Researcher: The target is a cysteine-rich domain-containing protein from the TACK group, possibly just one domain of it. Its sequence is: MEDVISIIKENERRYQNPLGLEKKNIIKWAVGMDLARSETVFYTGGLYQMVPYIEKFASMMEKLSGISSAATGAAKLLSKVKGLASLVPVGSTERYDRIIRNIFIALKKKIDFLGYLWEDDIYSGALYYDLGLDKTFESHIKAVSDIFRRYNVKKVITIDPHTNFVLRELMPKYADFNVEVMHYAEVLNDLSVKADSYVLHEPCYIARWYNLSDRLSSMLNDVKKPKMSGIYTSCCGGPIESLFPRISRRIAENRIRELKRISENVLVACPICLANLSRAGGANVVDVGEVIQ

The starting minibinder, 87 residues long, is: MEKLIKFMKILEDYIKETGDEKLFSEDDEITEEEKEEIKKEFKKDLKKLYEKFSDMIVEALEYYYMANGLTVKEVLEVLKEVFEELK

The two are predicted to dock like this:
């Protein structure tokens, strides 16, 4: 556990994210698009871009947990982004970039001057908060706030629940933060999906902290909901994955079993849920960004 | 402490509204002896992790132990016990 935390802190110091990804990997979804800066900003926080690498790291840590010296050596090698990039299937990163792009395109239809900060679309800091790394989180969140101030950002549209939670609930505790924060589910409506095709897994960050489950559900026409839904939504296992991957897998397997009683097609609204529930196997797990084309 | 109070309230409200204490299939039946061992492990894990990590990590433990056969009510009972011991 301390070895993983040490790697995370070193990656933050050098790269401003827990995986040590270069900024070119964060902005890749937008290459070829003519996106300007604006007072209203599409802010990914890098989470969709990082999840393929998080999944590979967690998988390797799970396999190595019984060999402590090998786990330490492998963790140190994996702290370098080039090592993780060579182990991540190209299709996995392209899938996540397409999700980001699809959400952006849908938002652009509703927001005329939706901008993007390119290399200053930095990680939100959510993992540092989750792991109790208070000094790391405080320093990081202040850097995010300074970026928004420097660009005179007035409104931010987020696309994942972790980033939204950080900006909405946590940021005001650390900075004088006068930026309006929305999730894309608060902007988009009437997105067409086949009603009988999907069961919705609501991410707990949105459902439990903000009571936004109705917004996520109403954005989508006629999706089915499991017994544990809305404020009572079940965990996908993602939050604990980096430290306890076997526990995370057990949670995800159980959630998939519950969801499959309703539909083999599982709809999620979080990159971490997408990856973790997909890894459990047995269902067709699809992100909202994949069905709004 | 606020973390435990929050999750106890969520689970209390769930039980009150649905009346259903069992979230997972009947195929996950365990003996009373197995149940007591699982509760002991949950309590130990919860105390170890509660202070260090965020609400989301603590919540993941709740669902892990539900996946291992505890009902919502049994998870709530463990949360209450830990709250009393840490209070």
């Amino acid at each position: 556990m301390e070895d993983v935390i040490s790697i995370i802190k070193e990656n933050e110091r050098r790269y401003q994210n827990p995986l040590g990804l270069e900024k070119k990997n964060i902005i890749k979804w937008a290459v070829g698009m003519d996106l300007a800066r604006s007072e209203t900003v599409f802010y990914t926080g890098g989470l969709y871009q990082m999840v393929p690498y998080i999944e590979k790291f967690a998988s390797m840590m799970e396999k190595l947990s019984g060999i402590s010296s090998a786990a330490t050596g492998a963790a140190k090698l994996l702290s370098k982004v080039k090592g993780l990039a060579s182990l991540v299937p190209v299709g996995s990163t392209e899938r996540y970039d397409r999700i980001i792009r699809n959400i952006f395109i849908a938002l652009k239809k509703k927001i005329d001057f939706l901008g993007y900060l390119w290399e200053d679309d930095i990680y939100s800091g959510a993992l540092y908060y989750d792991l109790g790394l208070d000094k790391t989180f405080e320093s990081h969140i202040k850097a995010v706030s300074d970026i928004f101030r420097r660009y005179n950002v007035k409104k931010v549209i987020t696309i994942d629940p972790h980033t939204n939670f950080v900006l909405r609930e946590l940021m005001p505790k650390y900075a004088d933060f006068n930026v309006e924060v929305m999730h894309y589910a608060e902007v988009l409506n009437d997105l067409s999906v086949k009603a009988d095709s999907y069961v919705l897994h609501e991410p707990c960050y949105i459902a439990r902290w903000y009571n936004l489950s109705d917004r996520l559900s109403s954005m989508l026409n006629d999706v089915k909901k499991p017994k544990m839904s809305g404020i009572y939504t079940s965990c996908c296992g993602g939050p604990i994955e980096s430290l306890f991957p076997r526990i995370s897998r057990r949670i995800a397997e159980n959630r998939i079993r519950e969801l499959k009683r309703i539909s083999e097609n599982v709809l999620v609204a979080c990159p971490i849920c997408l990856a973790n529930l997909s890894r459990a196997g047995g269902a067709n797990v699809v992100d909202v960004g994949e069905v709004i084309q | 402490m606020e973390k435990l109070i929050k999750f106890m309230k969520i689970l209390e409200d769930y039980i009150k509204e649905t009346g259903d204490e069992k979230l997972f299939s009947e195929d996950d039946e365990i003996t009373e002896e197995e149940k007591e061992e699982i509760k002991k492990e949950f309590k130990k894990d919860l105390k170890k992790l509660y202070e260090k990590f965020s609400d989301m990590i603590v919540e993941a433990l709740e669902y892990y132990y539900m996946a291992n056969g505890l009902t919502v009510k049994e998870v709530l009972e463990v949360l209450k016990e830990v709250f009393e011991e840490l209070k």

Where does it sit?

Modeller: On helices and loops where hydrophobic target residues, including Y232, P239 and I240, lie alongside charged ones such as D130, R208 and R250. All structures and binding effects here are computed predictions, not experimental measurements. Each trial alters the best binder so far, called the parent sequence.

Researcher: What do K6->N, L23->F and L49->D do? The old residues touch target W209, M228 and F244, respectively.

Modeller: Predicted affinity decreases. No reliable pose emerges, though placing a charge beside F244 may be costly.

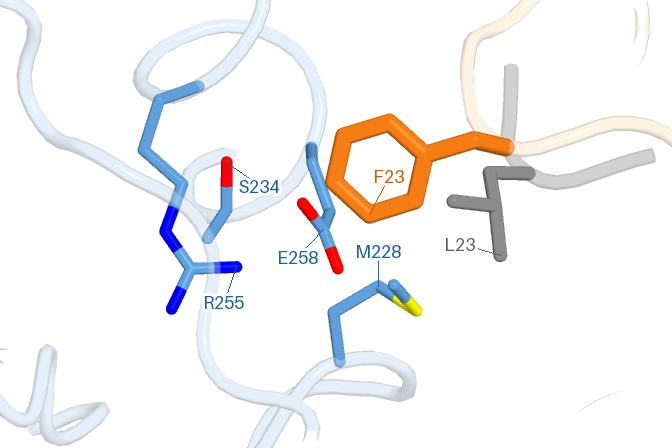
L23->F with target M228 and S234, showing the old side chain in gray, the new in orange and target residues in blue. Each close-up shows one of several predicted models, with close polar atoms joined by dashes; some don't hold up in repeat predictions, and the text doesn't count them.

Researcher: And F24->N, F53->K, E59->V and A60->F?

Modeller: In the parent sequence, F24 touches target N254, F53 meets M1, L131 and L243, E59 forms a salt bridge with R208, and A60 rests on I240. The variant is predicted to bind worse. It shifts, leaving those positions little or no contact, probably sacrificing both hydrophobic burial and charge pairing.

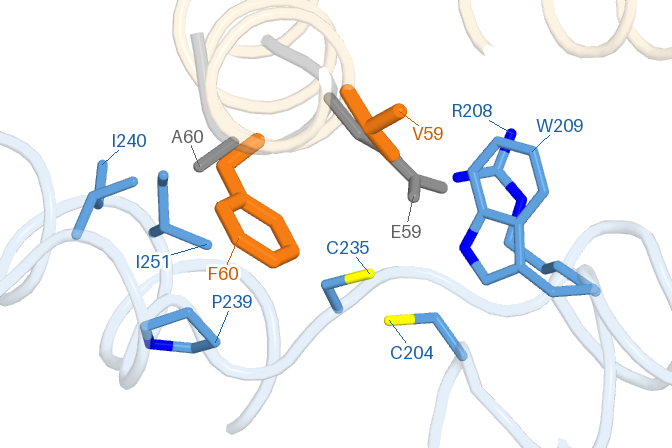
E59->V and A60->F with target R208, C235 and I240.

Researcher: What about S25->G, I38->L, M56->S and E59->F?

Modeller: S25 and I38 lack lasting contacts, M56 lies against target C204, Y205 and P239, and E59 pairs with R208. These swaps are expected to reduce affinity. S56 keeps only Y205, while F59 meets R208 and W209, apparently a poor trade for the lost packing and salt bridge.

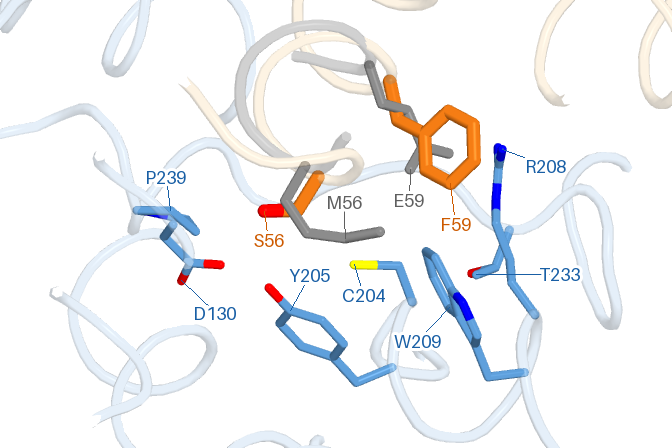
M56->S and E59->F with target Y205, R208 and W209.

Researcher: How do D13->E, D20->E, F53->M and A67->E fare?

Modeller: D13 touches target Y232, D20 pairs with K227, F53 covers the L131 patch, and A67's backbone hydrogen-bonds to R250. Predicted affinity decreases sharply. Without a dependable pose, the cause is unclear.

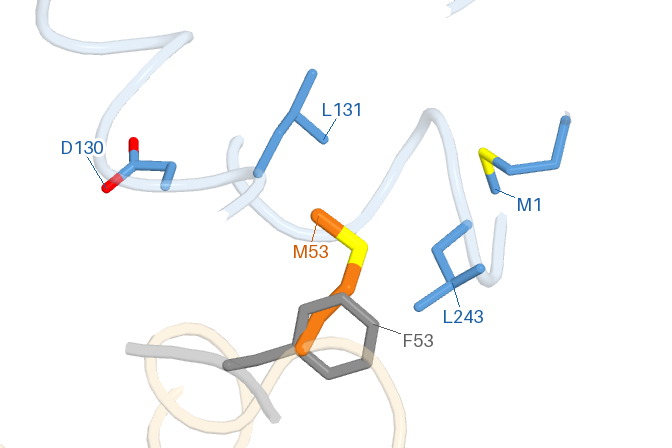
F53->M with target M1, L131 and L243.

Researcher: Take F7->R, Y14->F, D28->T and A60->M.

Modeller: F7 grazes target R208, Y14 meets M228 and Y232, D28 has no regular partner, and A60 touches I240. This design is predicted to bind far more weakly. Its placement is uncertain, but methionine may be too large against I240.

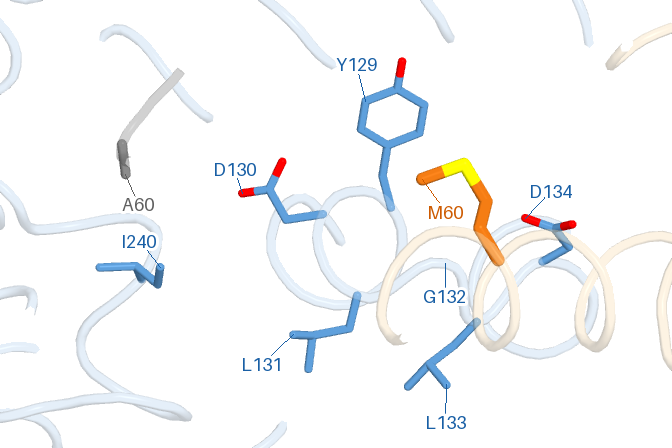
A60->M overlaid on the parent pose, with target D130, L131 and I240.

Researcher: And F7->V, D13->E and Y14->D, where F7 brushes target R208 and the other two contact Y232?

Modeller: The combination is predicted to be strongly deleterious. No trustworthy pose results; losing the binder's aromatic ring against M228 and Y232 may contribute.

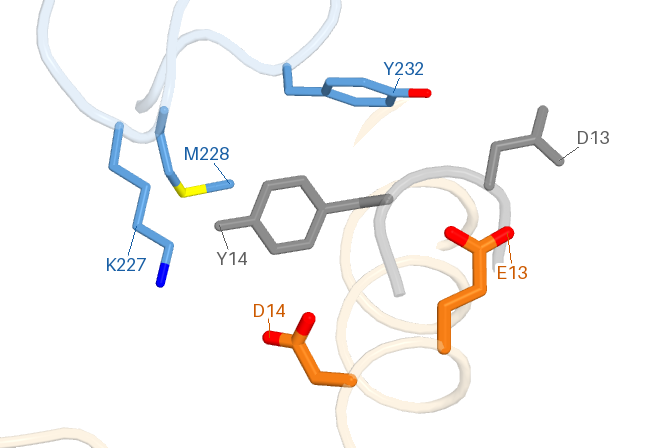
Y14->D and D13->E overlaid on the parent pose, with target M228 and Y232.

Researcher: What of D13->F, F24->P and L49->I? The originals touch target Y232, N254 and F244, respectively.

Modeller: They are expected to reduce affinity greatly. The new contacts are unresolved, though proline could distort the binder's loop.

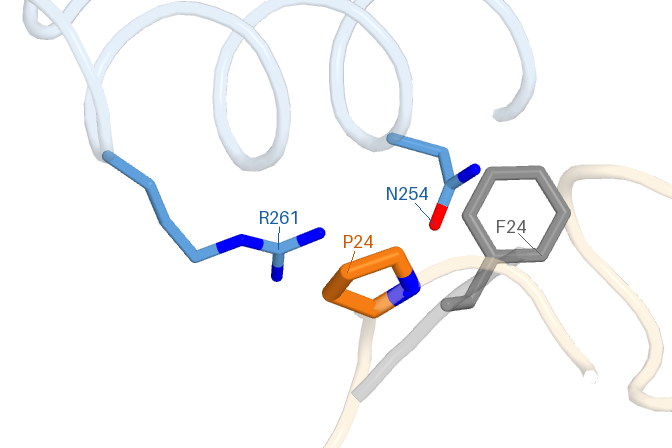
F24->P overlaid on the parent pose, with target N254 and R261.

Researcher: How about K6->W, E17->W and Y63->E?

Modeller: K6 touches target W209, E17 hydrogen-bonds to Y232, and Y63 lies against M228, S234 and C235 while bonding to T233's backbone. The variant is predicted to bind much worse. It has no convincing pose, perhaps because both hydrogen bonds and the ring's packing are disrupted.

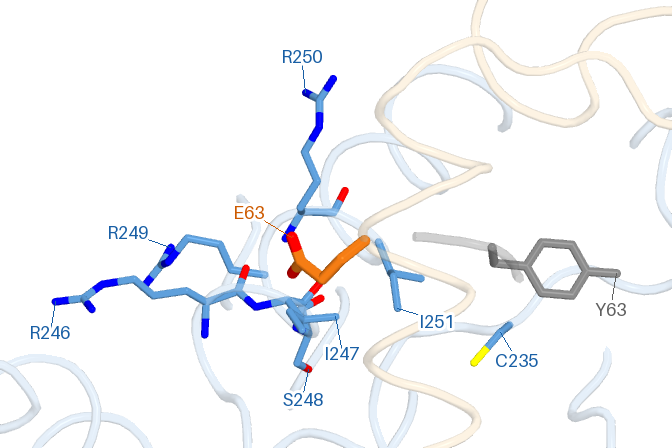
Y63->E overlaid on the parent pose, with target C235, R250 and I251.

Researcher: And L23->G, L49->Y and D55->E, replacing residues that touch target M228, F244 and W209, respectively?

Modeller: Predicted affinity increases markedly, and this becomes the parent sequence. E55 rests against target Y129 and hydrogen-bonds to it, Y49 keeps F244, and G23 only skims M228, which binder F24 now contacts. Glutamate's longer reach may help, but no swap can be credited alone.

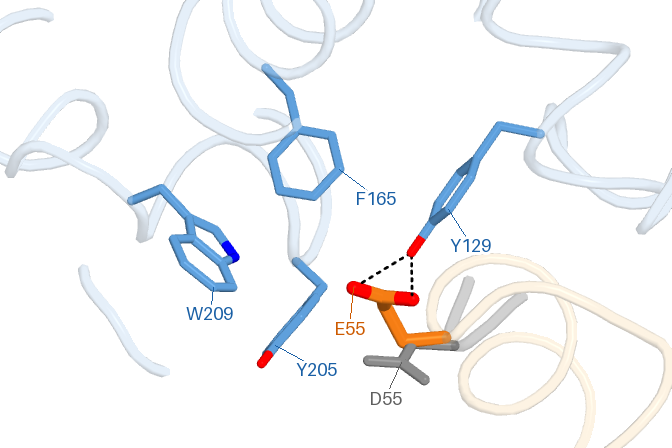
D55->E with target Y129 and W209.

Researcher: What do I38->L and M56->F do? I38 has no stable contact, and M56 now touches target Y205 and P239.

Modeller: The design is predicted to bind more tightly, so both carry forward. F56 adds target F165, C204 and W209, suggesting that its ring fills the pocket better. Binder D27 and D28 also gain salt bridges to target R261 and R257.

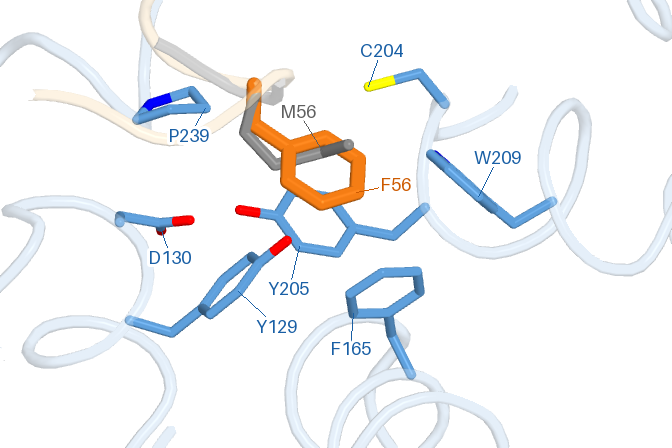
M56->F with target F165, C204, Y205, W209 and P239.

Researcher: Consider D27->E, F53->L and E59->R. The acids pair with target R261 and R208, while F53 covers M1, L131 and L243.

Modeller: Predicted affinity decreases steeply. E27 loses its partner, L53 retains only L131, and R59 puts a positive charge near R208, where it is probably repelled.

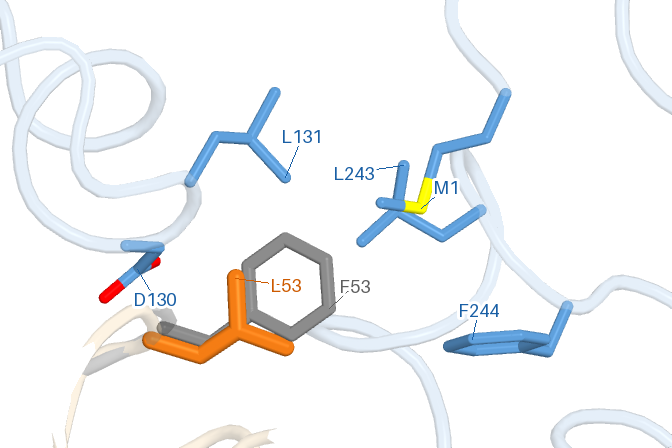
F53->L with target M1, L131 and L243.

Researcher: What about Y49->H, S54->K, F56->Y and A60->L?

Modeller: Y49 touches target F244, S54 hydrogen-bonds to D130, F56 occupies the Y205 pocket, and A60 meets I240. The set is predicted to be highly deleterious. The binder shifts: H49 keeps F244, but K54 pairs with target D134, Y56 meets D130, P239 and I240, and L60 loses contact. Larger residues at 54 and 60 may prevent the original fit.

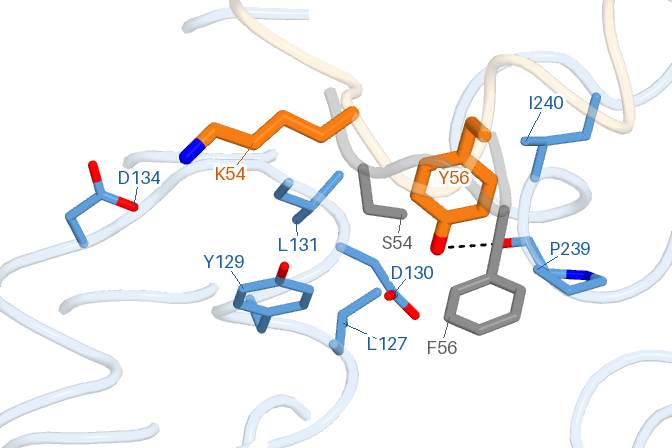
F56->Y and S54->K with target D130, D134 and P239.

Researcher: And Y49->V with Y63->W? Y49 touches target F244; Y63 contacts S234 and C235 and bonds to T233's backbone.

Modeller: Together they are predicted to be neutral, and the parent sequence stays. V49 loses contact, and the salt bridges to target R257 and R261 disappear. W63 lacks the hydrogen bond but also packs against M228 and T233, possibly offsetting the losses.

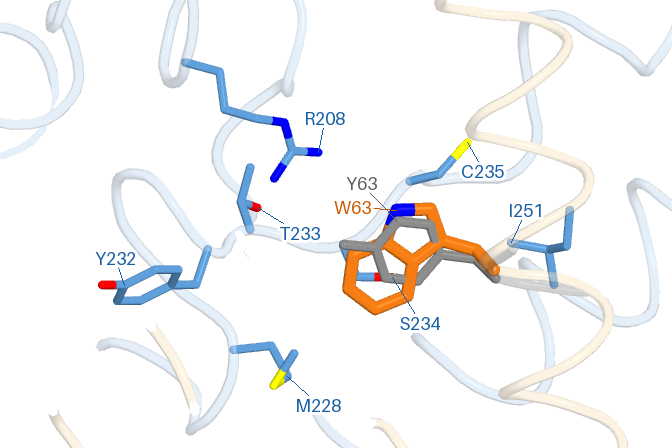
Y63->W with target M228, T233, S234 and C235.

Researcher: How do Y49->L and E59->F fare, at the contact with target F244 and the salt bridge to R208?

Modeller: That variant is predicted to bind more weakly. L49 retains F244, and F59 meets target C204, R208 and W209. Again, added packing seems not to replace the charge pair.

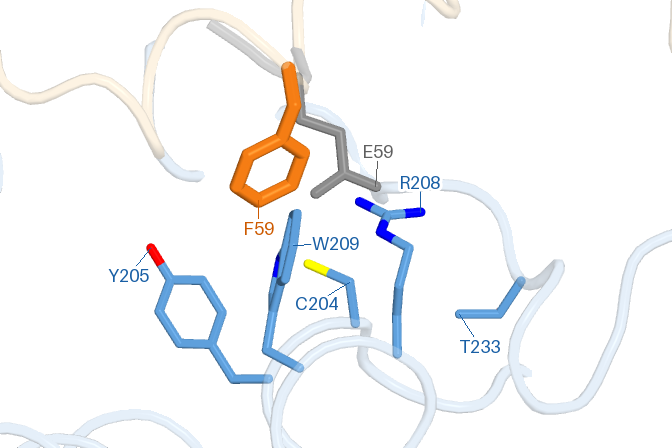
E59->F with target C204, R208 and W209.

Researcher: What of I10->L, D28->Y, K48->E and E62->A?

Modeller: I10 touches target R208 and Y232, D28 pairs with R257, and the others lack persistent contacts. These swaps are expected to enhance affinity, and all enter the parent sequence. L10 keeps both partners, Y28 hydrogen-bonds to target N254, and binder F24 and Y49 gain N254 and M1, respectively. Hydrogen bonds from binder Y63 and N68 are lost, so the contacts do not clearly explain the gain.

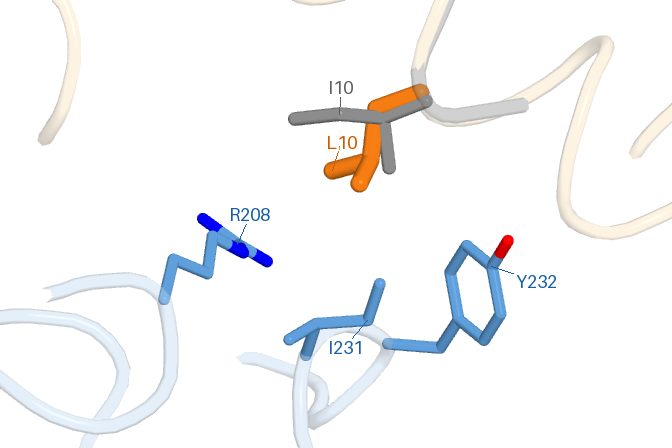
I10->L with target R208 and Y232.

Researcher: And Y14->R, D27->N and Y63->E?

Modeller: Y14 meets target M228 and Y232, D27 touches R257 and pairs with R261, and Y63 contacts S234 and C235. This design is predicted to bind far worse. R14 and E63 keep those neighbours, with E63 adding I251, but N27 merely grazes R257. Replacing rings with charges and losing a salt bridge could both matter.

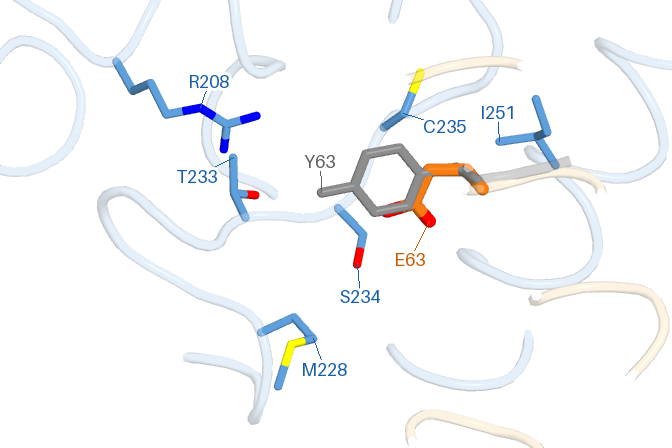
Y63->E with target S234, C235 and I251.

Researcher: Which design is best overall?

Modeller: The one carrying I10->L, L23->G, D28->Y, I38->L, K48->E, L49->Y, D55->E, M56->F and E62->A. It is predicted to bind far better than the start, with a confidently modelled interface: MEKLIKFMKLLEDYIKETGDEKGFSEDYEITEEEKEELKKEFKKDLKEYYEKFSEFIVEALAYYYMANGLTVKEVLEVLKEVFEELK

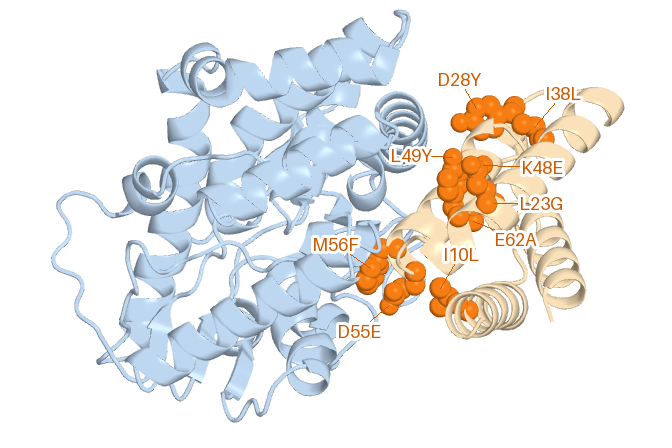
The final complex, with the target pale blue, the binder pale orange and side chains changed from the start as orange spheres.

Researcher: What does this target want from a binder?

Modeller: Since swaps come in groups, each preference is an inference. The predictions favor phenylalanine at binder 53 against target L131 and L243, and at 56 in the Y205 pocket. They favor small residues at 54 and 60, facing target D130 and I240, and glutamate at 55 to reach Y129. Acids at binder 20, 27 and 59 complement target K227, R261 and R208. Binder Y14 and an aromatic ring at 63 cover the target loop from M228 to C235, while position 49 appears more flexible in its needs.

The predictions argue against bulk at binder 60, charges at 14 or 63, shrinking 53 or 56, and removing the acid opposite target R208.